User: The target is a ribonuclease H-like protein from Lactobacillaceae: MATIHLYLASTNHQSTNITATTPAAWVVILRYADHQKALNDGGYGHTETSLALSALTTALATLKRHDLPVHIHTTTEQVAAVISEQRYLSWRQNNWDVPEADQPDLPQWQTLIPIIEEFPNLTITYHPVDDPVMTTATTTLTAVMTKL

The starting minibinder has 91 residues: SSGLSAEEARRRFEELAREAAERYSPEFLEILEEILRRAEGGDEFFYLNASNGFEDLLAAKEAGELDEYLDIFFDDFEDLRDLFVELLRAA

Folding the sequences together gives this model.
């Protein structure tokens, strides 16, 4: 009956100055009962949205059980909006016709959406970067960036 | 300098493996050597993810909750972590 919580944060938040050499990383903190698991990855030149999609794809793939409630917490407003509003249902029904703003991320969405649909009780909430709920994720992200 | 080197992330992974060897079984040093051999030329994120994963598994083992942890999370998103889990379960 406990909920699996995912807290994801990524670099390049709201950034318009991303180049091929801009460092990029994401973290996900997974919590269930008293357990915590941390995942992270990175590279260069990735947007906030692309990082968030990678983080979710990786984190959901680590969950053995799909019957438990999953609650995603993200600082990436676009990802929260697409998932909470289930915008992808109309995308798929219309042969993946997505808004221009979503076109660059379409391959990652096409990977993620079937994974999301394996979880019958999945919810997502957007949080500002300074929300205390996100502190562990944003602190871990800062530490990841200093280690790299 | 723009950030952490693979060498620094590798050192942290080595420390975790040595800690496991001292506490549980010296066979963890063999896992360390194999992981380092496979990861030659790997990037910083490989070593960071390996050390984080081992830290999480060690914490669950220390708390006596390893089986509960493994019932929820896959421990095998990388082959090298499967070997580590097998040794922790045997210990």
């Amino acid at each position: 009956m406990a909920t699996i919580h995912l807290y994801l944060a990524s670099t390049n938040h709201q950034s318009t100055n991303i180049t091929a050499t801009t460092p990029a990383a994401w973290v996900v903190i997974l919590r269930y009962a008293d357990h915590q698991k941390a995942l992270n990855d990175g590279g260069y030149g990735h947007t906030e949205t692309s990082l968030a999609l990678s983080a979710l794809t990786t984190a959901l793939a680590t969950l053995k059980r799909h019957d438990l409630p999953v609650h995603i917490h993200t600082t990436t407003e676009q990802v929260a909006a697409v998932i909470s509003e289930q915008r992808y249902l109309s995308w798929r029904q219309n042969n993946w016709d997505v808004p221009e703003a979503d076109q660059p991320d379409l391959p990652q969405w096409q990977t993620l959406i079937p994974i999301i649909e394996e979880f019958p009780n999945l919810t997502i909430t957007y949080h500002p970067v300074d929300d205390p709920v996100m502190t562990t994720a944003t602190t871990t992200l800062t530490a990841v960036m200093t280690k790299l | 300098s723009s950030g952490l080197s693979a060498e620094e992330a590798r050192r942290r992974f080595e420390e975790l493996a040595r800690e496991a060897a001292e506490r549980y079984s010296p066979e963890f040093l063999e896992i360390l050597e194999e992981i380092l051999r496979r990861a030659e030329g790997g990037d910083e994120f490989f070593y960071l993810n390996a050390s984080n994963g081992f830290e999480d598994l060690l914490a669950a083992k220390e708390a006596g909750e390893l089986d509960e942890y493994l019932d929820i999370f896959f421990d095998d998103f990388e082959d090298l972590r499967d070997l580590f889990v097998e040794l922790l379960r045997a210990a």

Where do they meet?

Expert: All structures and binding effects here are computed, and none has been measured. Binder helix 3 lies along the target strand running from Lys37 to Gly42. Helix 4 and the following loop cover target Leu30, Tyr32, His35 and Thr62 to Arg65, while the binder's N-terminus meets the target's C-terminus.

User: The first step is F73W. Binder Phe73 rests against target Leu30, Lys37 and Leu63. What happens?

Expert: The predicted effect is neutral, so the starting design remains the reference, the best design so far. Tryptophan adds target Arg31, Tyr32, His35 and Thr62 but leaves Leu63. Binder Asp56 and Glu68 lose hydrogen bonds, perhaps cancelling any gain.

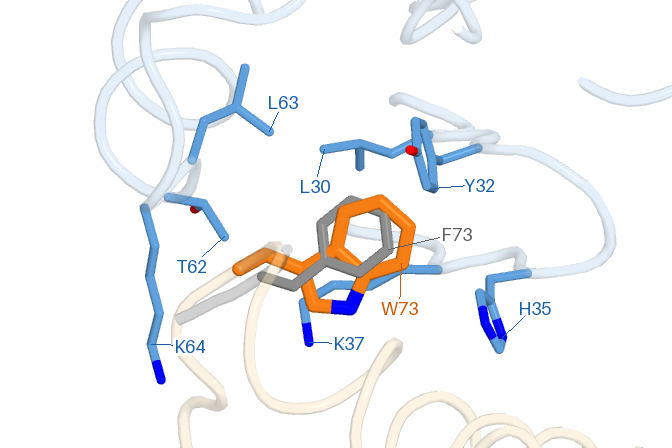
F73W near target Leu30, Lys37 and Leu63, with the old side chain gray, the new one orange and target residues blue. Throughout, dashed lines are the polar contacts of just the one model drawn; only those that persist from model to model count as bonds in the text.

User: And F74W? Binder Phe74 touches target Thr62, Leu63 and Lys64, with a backbone hydrogen bond to Thr62.

Expert: This is computed to be neutral too, and is not kept. Contact with target Leu63 goes, but the backbone bond, which needs no particular side chain, survives.

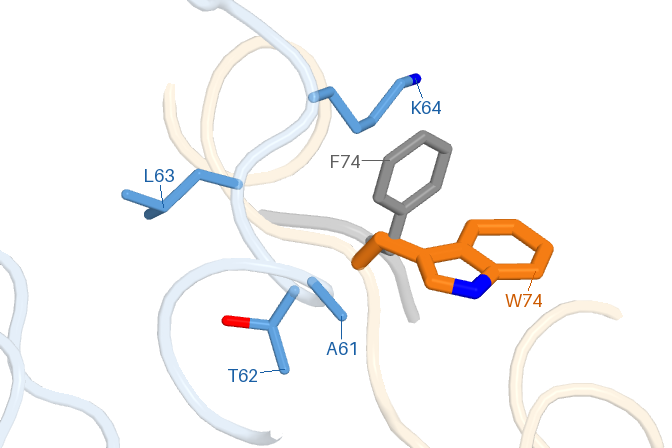
F74W beside target Thr62, Leu63 and Lys64.

User: What about N49D? Binder Asn49 hydrogen-bonds to the backbone and side chain of target Asn40.

Expert: The change is computed to be unfavorable, and the binder can no longer be placed reliably. Aspartate lacks the amide's hydrogen-bond donor and brings negative charge near target Asp41; either could matter.

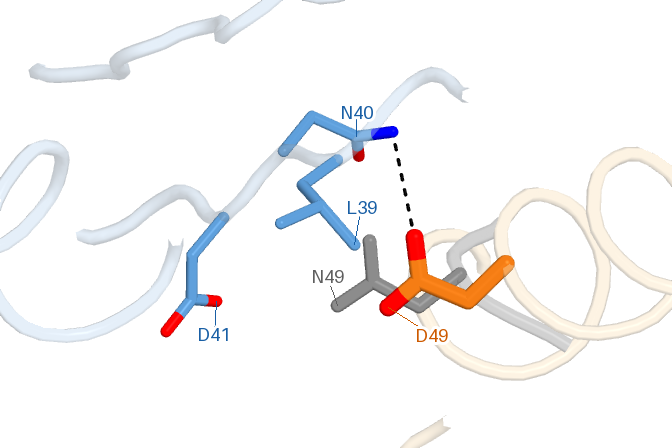
N49D with target Leu39, Asn40 and Asp41.

User: Suppose R23N, R37E and F74Q come together. Only Phe74 has steady partners, target Thr62 to Lys64.

Expert: The predicted effect is neutral, and the reference stands. Glutamine, like tryptophan, keeps the backbone bond to target Thr62 while losing Leu63, suggesting that the ring is dispensable.

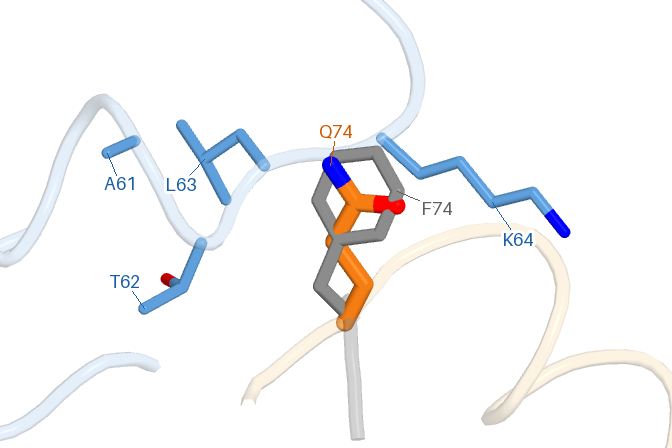
F74Q beside target Thr62, Leu63 and Lys64.

User: How about G3W, F45Q, E68R and Y69N? Binder Gly3 grazes target Leu148, Phe45 covers target Ala25, Asp41, Gly42 and Leu148, and the other two contact target His35.

Expert: Their predicted effect is negative, with no dependable binding arrangement. Losing two aromatic rings and Glu68's hydrogen bond to target His35 may contribute, but no change is isolated.

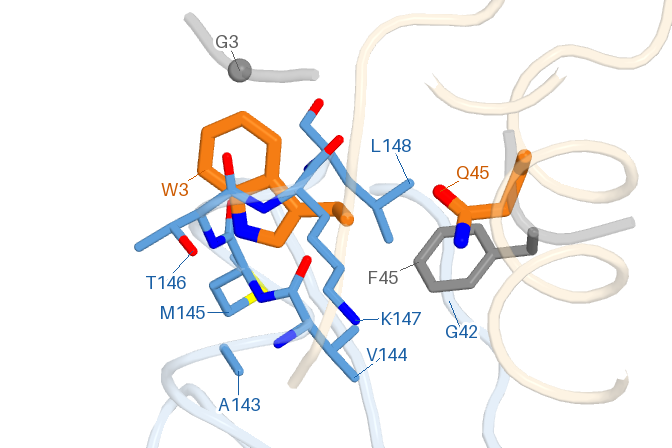
F45Q and G3W, laid onto the earlier design's pose, near target Gly42, Val144 and Leu148.

User: What does A63R do? Binder Ala63 has no steady target contact.

Expert: It is computed to be favorable and enters the reference. Arginine lies against target Asp34 and hydrogen-bonds to His35. Its length probably bridges a gap that alanine cannot, and its charge suits the aspartate.

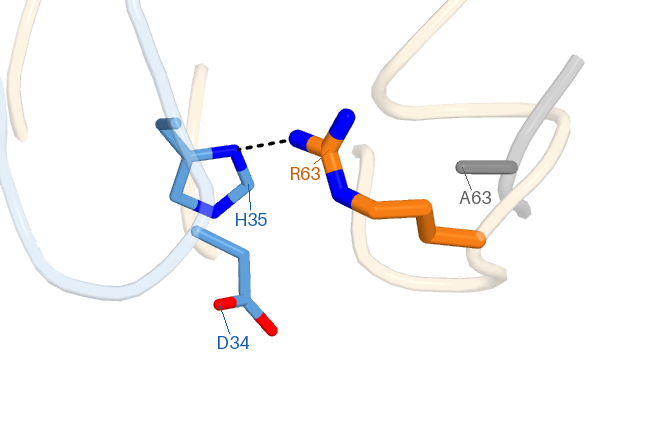
A63R with target Asp34 and His35.

User: Then N52A, L57I and R63A? Binder Asn52 brushes target Ala38 and Asn40, Leu57 has no steady partner, and Arg63 has the contacts just described.

Expert: The set is computed to be unfavorable, leaving the binder's placement uncertain. Undoing the arginine plausibly costs something, though the other changes may too.

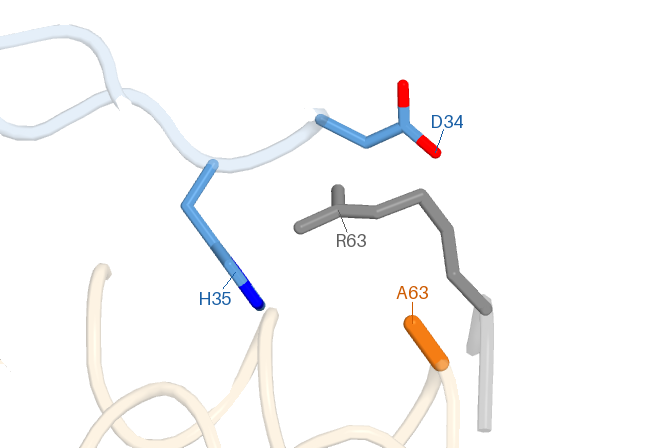
R63A with target Asp34 and His35.

User: What of G53A, E55R and D71Q? Only binder Asp71 engages the target, through a salt bridge to Arg65.

Expert: The predicted effect is positive, and all three carry forward. Gln71 only skims target Lys64 and Arg65, Arg55 grazes target Ala38, and binder Asp56 gains contact with target Gln36 and Lys37. Ala53 has no steady partner but may stabilize helix 3, as alanine favors helices more than glycine does. The credit cannot be divided.

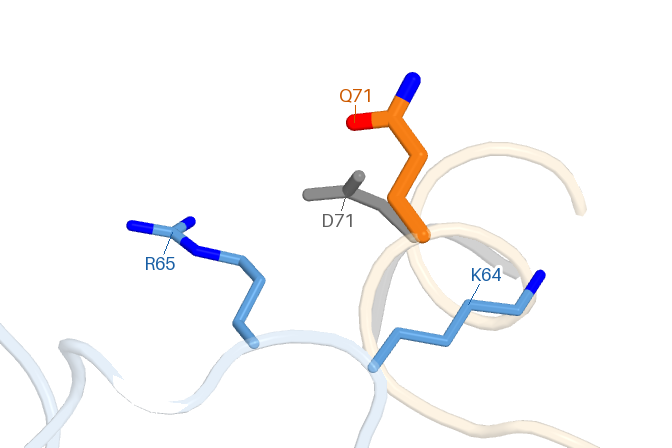
D71Q near target Lys64 and Arg65.

User: Consider E44P, L48I, S51T and N52F. In this reference, Glu44 touches target Leu148 and Asn52 touches target Ala38, while Leu48 and Ser51 lack steady contacts.

Expert: Together they are computed to be favorable, giving a new reference. Phe52 spreads over target Ala38, Leu39, Asn40 and Thr140, and Ile48 meets target Asn40, Val144 and Leu148. Pro44 retains target Leu148, and Thr51 stays unengaged. Burying more nonpolar surface is a likely reason, though no single change is shown to be responsible.

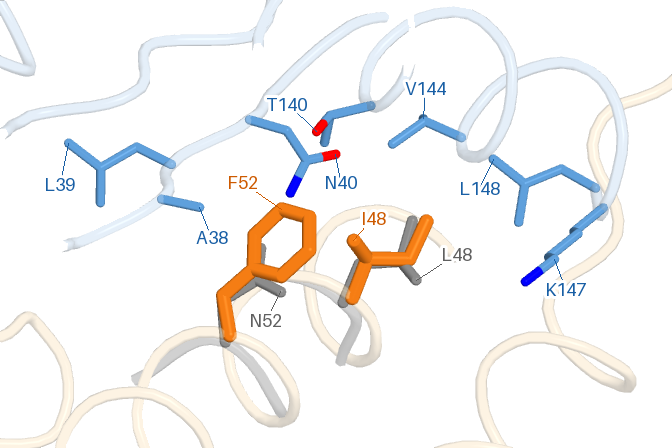
N52F and L48I among target Ala38, Asn40, Thr140 and Val144.

User: And L32K, in binder helix 2, where leucine makes no lasting target contact?

Expert: Its predicted effect is positive, so it joins the reference. Lysine makes no lasting contact either, so the contacts do not explain the result.

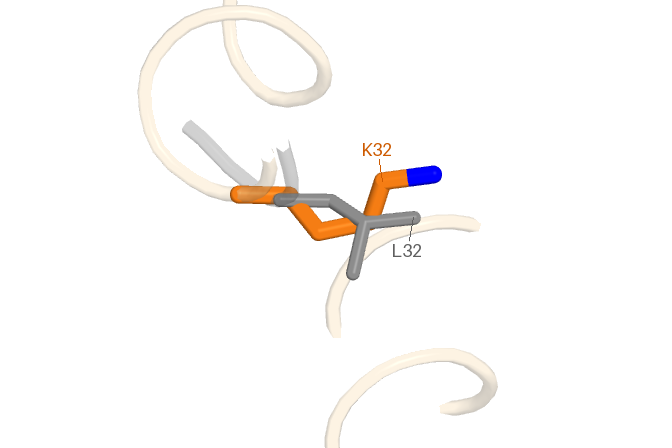
L32K, with no target residue close enough to draw.

User: What follows from F45W, D56L, E68K and F73Y? Binder Phe45, Asp56 and Glu68 hydrogen-bond to target Asn40, Ala38 and His35 respectively, Phe45 through its backbone. Phe73 still meets target Leu30, Lys37 and Leu63.

Expert: This step is computed to be strongly unfavorable, and no trustworthy complex emerges. Leucine cannot supply aspartate's side-chain hydrogen bond, lysine reverses a charge and both aromatics grow, so several patches may suffer at once.

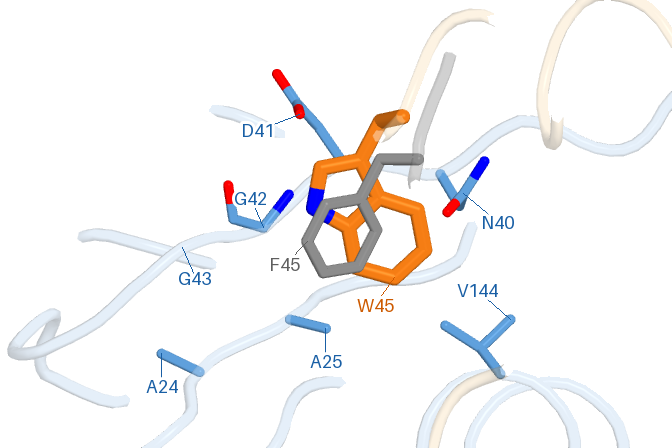
F45W, laid onto the earlier design's pose, near target Ala25, Asn40 and Val144.

User: How does I31A fare? Binder Ile31, in helix 2, has no steady target partner.

Expert: The predicted effect is negative. Alanine has none either, but binder Phe45 loses its bond to target Asn40, while Tyr69 picks up target Lys37. The smaller side chain might loosen the binder's own fold.

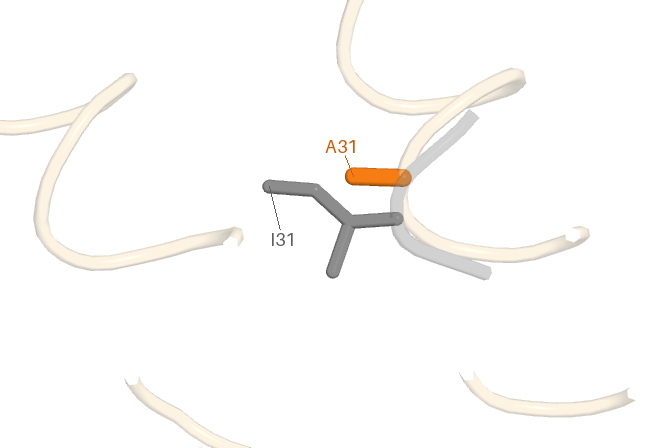
I31A, with no target residue near enough to show.

User: Take S5A, R12Y and F73D. Binder Ser5 shares a backbone bond with target Leu148, Arg12 grazes target Lys147, and Phe73 sits against target Leu30, Lys37 and Leu63.

Expert: The predicted effect is strongly negative, with no reliable placement. A carboxylate against two leucines is a plausible cause, although the other changes cannot be excluded.

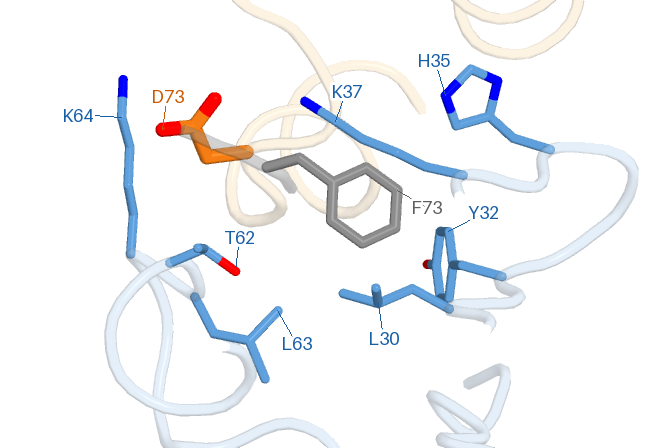
F73D near target Leu30, Lys37 and Leu63.

User: What about F52E, R63K and F74K? The old residues cover, respectively, target Ala38 to Asn40 plus Thr140, Asp34 and His35, and Thr62 to Lys64.

Expert: These are computed to be strongly unfavorable. Glu52 retains only target Ala38, Lys63 bonds to target Asp34's backbone but leaves His35, and Lys74 keeps its backbone bond. Binder Phe45 and Asn49 each lose a hydrogen bond to target Asn40. Since position 74 tolerates glutamine, lost nonpolar cover at 52 seems a likelier cause, but it is not isolated.

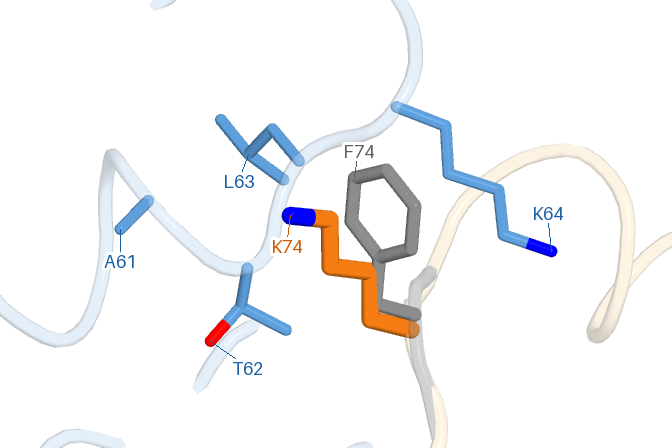
F74K beside target Thr62, Leu63 and Lys64.

User: And R55Y, Y69F and F74Y? Binder Arg55 skims target Gln36 and Ala38, Tyr69 touches target His35, and Phe74 lies along target Thr62 to Lys64.

Expert: The combination is computed to be unfavorable. Tyr55 has no steady contact, Phe69 adds target Lys37, and Tyr74 keeps the same partners. These small shifts offer no clear explanation.

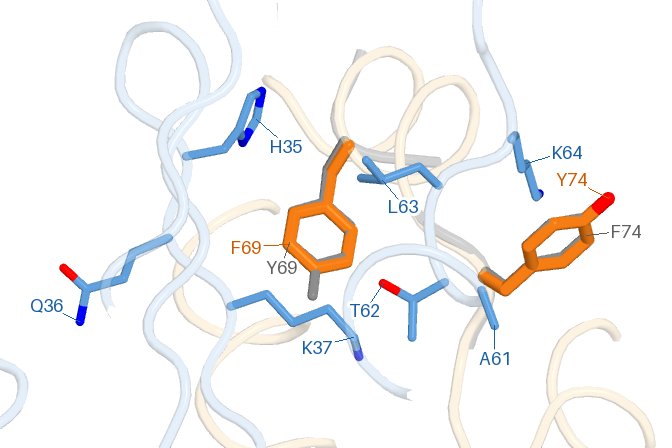
F74Y and Y69F with target His35, Lys37, Thr62 and Lys64.

User: What does F45W do alone? Binder Phe45 lies against target Ala25, Asn40 to Gly42, and Val144.

Expert: Alone, its predicted effect is negative. Tryptophan reaches target Met145 but gives up Asn40, hydrogen bond included. The larger ring probably nudges the binder's backbone away from the strand.

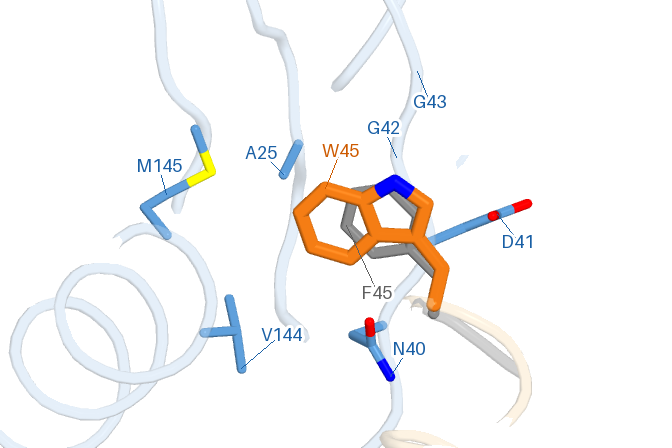
F45W among target Ala25, Asn40, Val144 and Met145.

User: How about R55Q, R63D and F73M? Binder Arg55 brushes target Gln36 and Ala38, Arg63 holds target Asp34 and His35, and Phe73 meets target Leu30, Lys37 and Leu63.

Expert: They are computed to be strongly unfavorable, and the binding arrangement becomes uncertain. Binder Asp63 may repel target Asp34, and flexible methionine may replace a flat ring poorly; the effects cannot be separated.

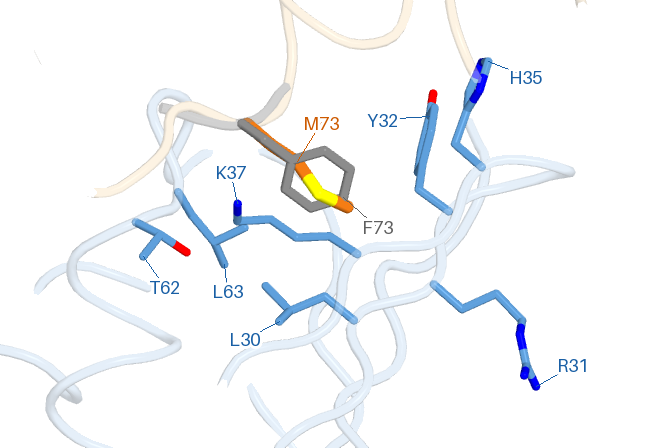
F73M near target Leu30, Lys37 and Leu63.

User: And R81L? Binder Arg81, in helix 5, sits near the similarly charged target Lys64.

Expert: The predicted effect is negative. Leucine removes the apparent repulsion and makes no steady target contact, so the interface leaves this unexplained.

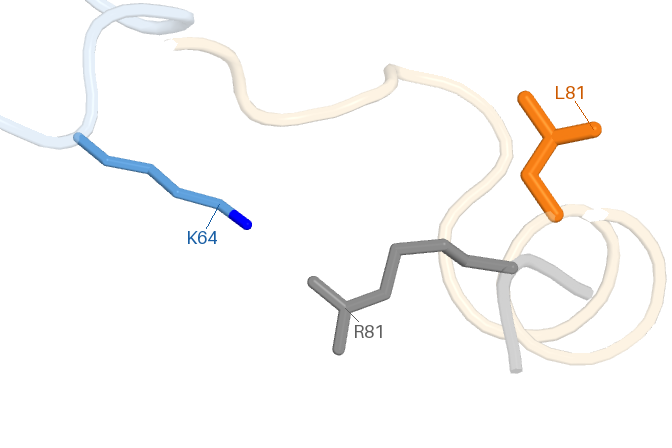
R81L near target Lys64.

User: Which design comes out best overall?

Expert: The reference carrying L32K, E44P, L48I, S51T, N52F, G53A, E55R, A63R and D71Q is computed to be far more favorable than the start, with a confidently modelled interface.

Its sequence is: SSGLSAEEARRRFEELAREAAERYSPEFLEIKEEILRRAEGGDPFFYINATFAFRDLLAAKERGELDEYLQIFFDDFEDLRDLFVELLRAA

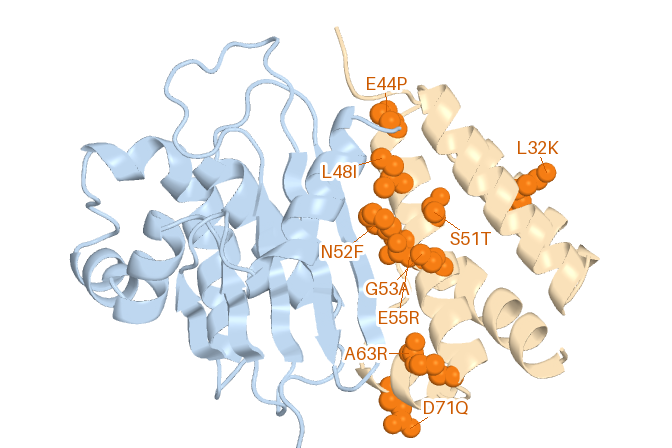
The whole final complex, with the target pale blue, the binder pale orange and side chains that differ from the start as orange spheres.

User: What does this target want from a binder?

Expert: Around target Asn40, the predictions favor phenylalanine at binder position 45, an amide at 49 and, as part of a group of changes, nonpolar Ile48 and Phe52. At target Asp34 and His35 they favor a long, positive Arg63, with Glu68 also bonding to the histidine. Binder Asp56 holds the backbone of target Ala38. Position 73 suits phenylalanine or tryptophan against target Leu30, whereas 74 bonds through its backbone and accepts tryptophan or glutamine.

The predictions disfavor tryptophan at 45, aspartate at 49, and combinations that put acidic residues at 52, 63 or 73. Positions with little target contact matter too: they favor lysine at binder position 32, and keeping Ile31 and Arg81.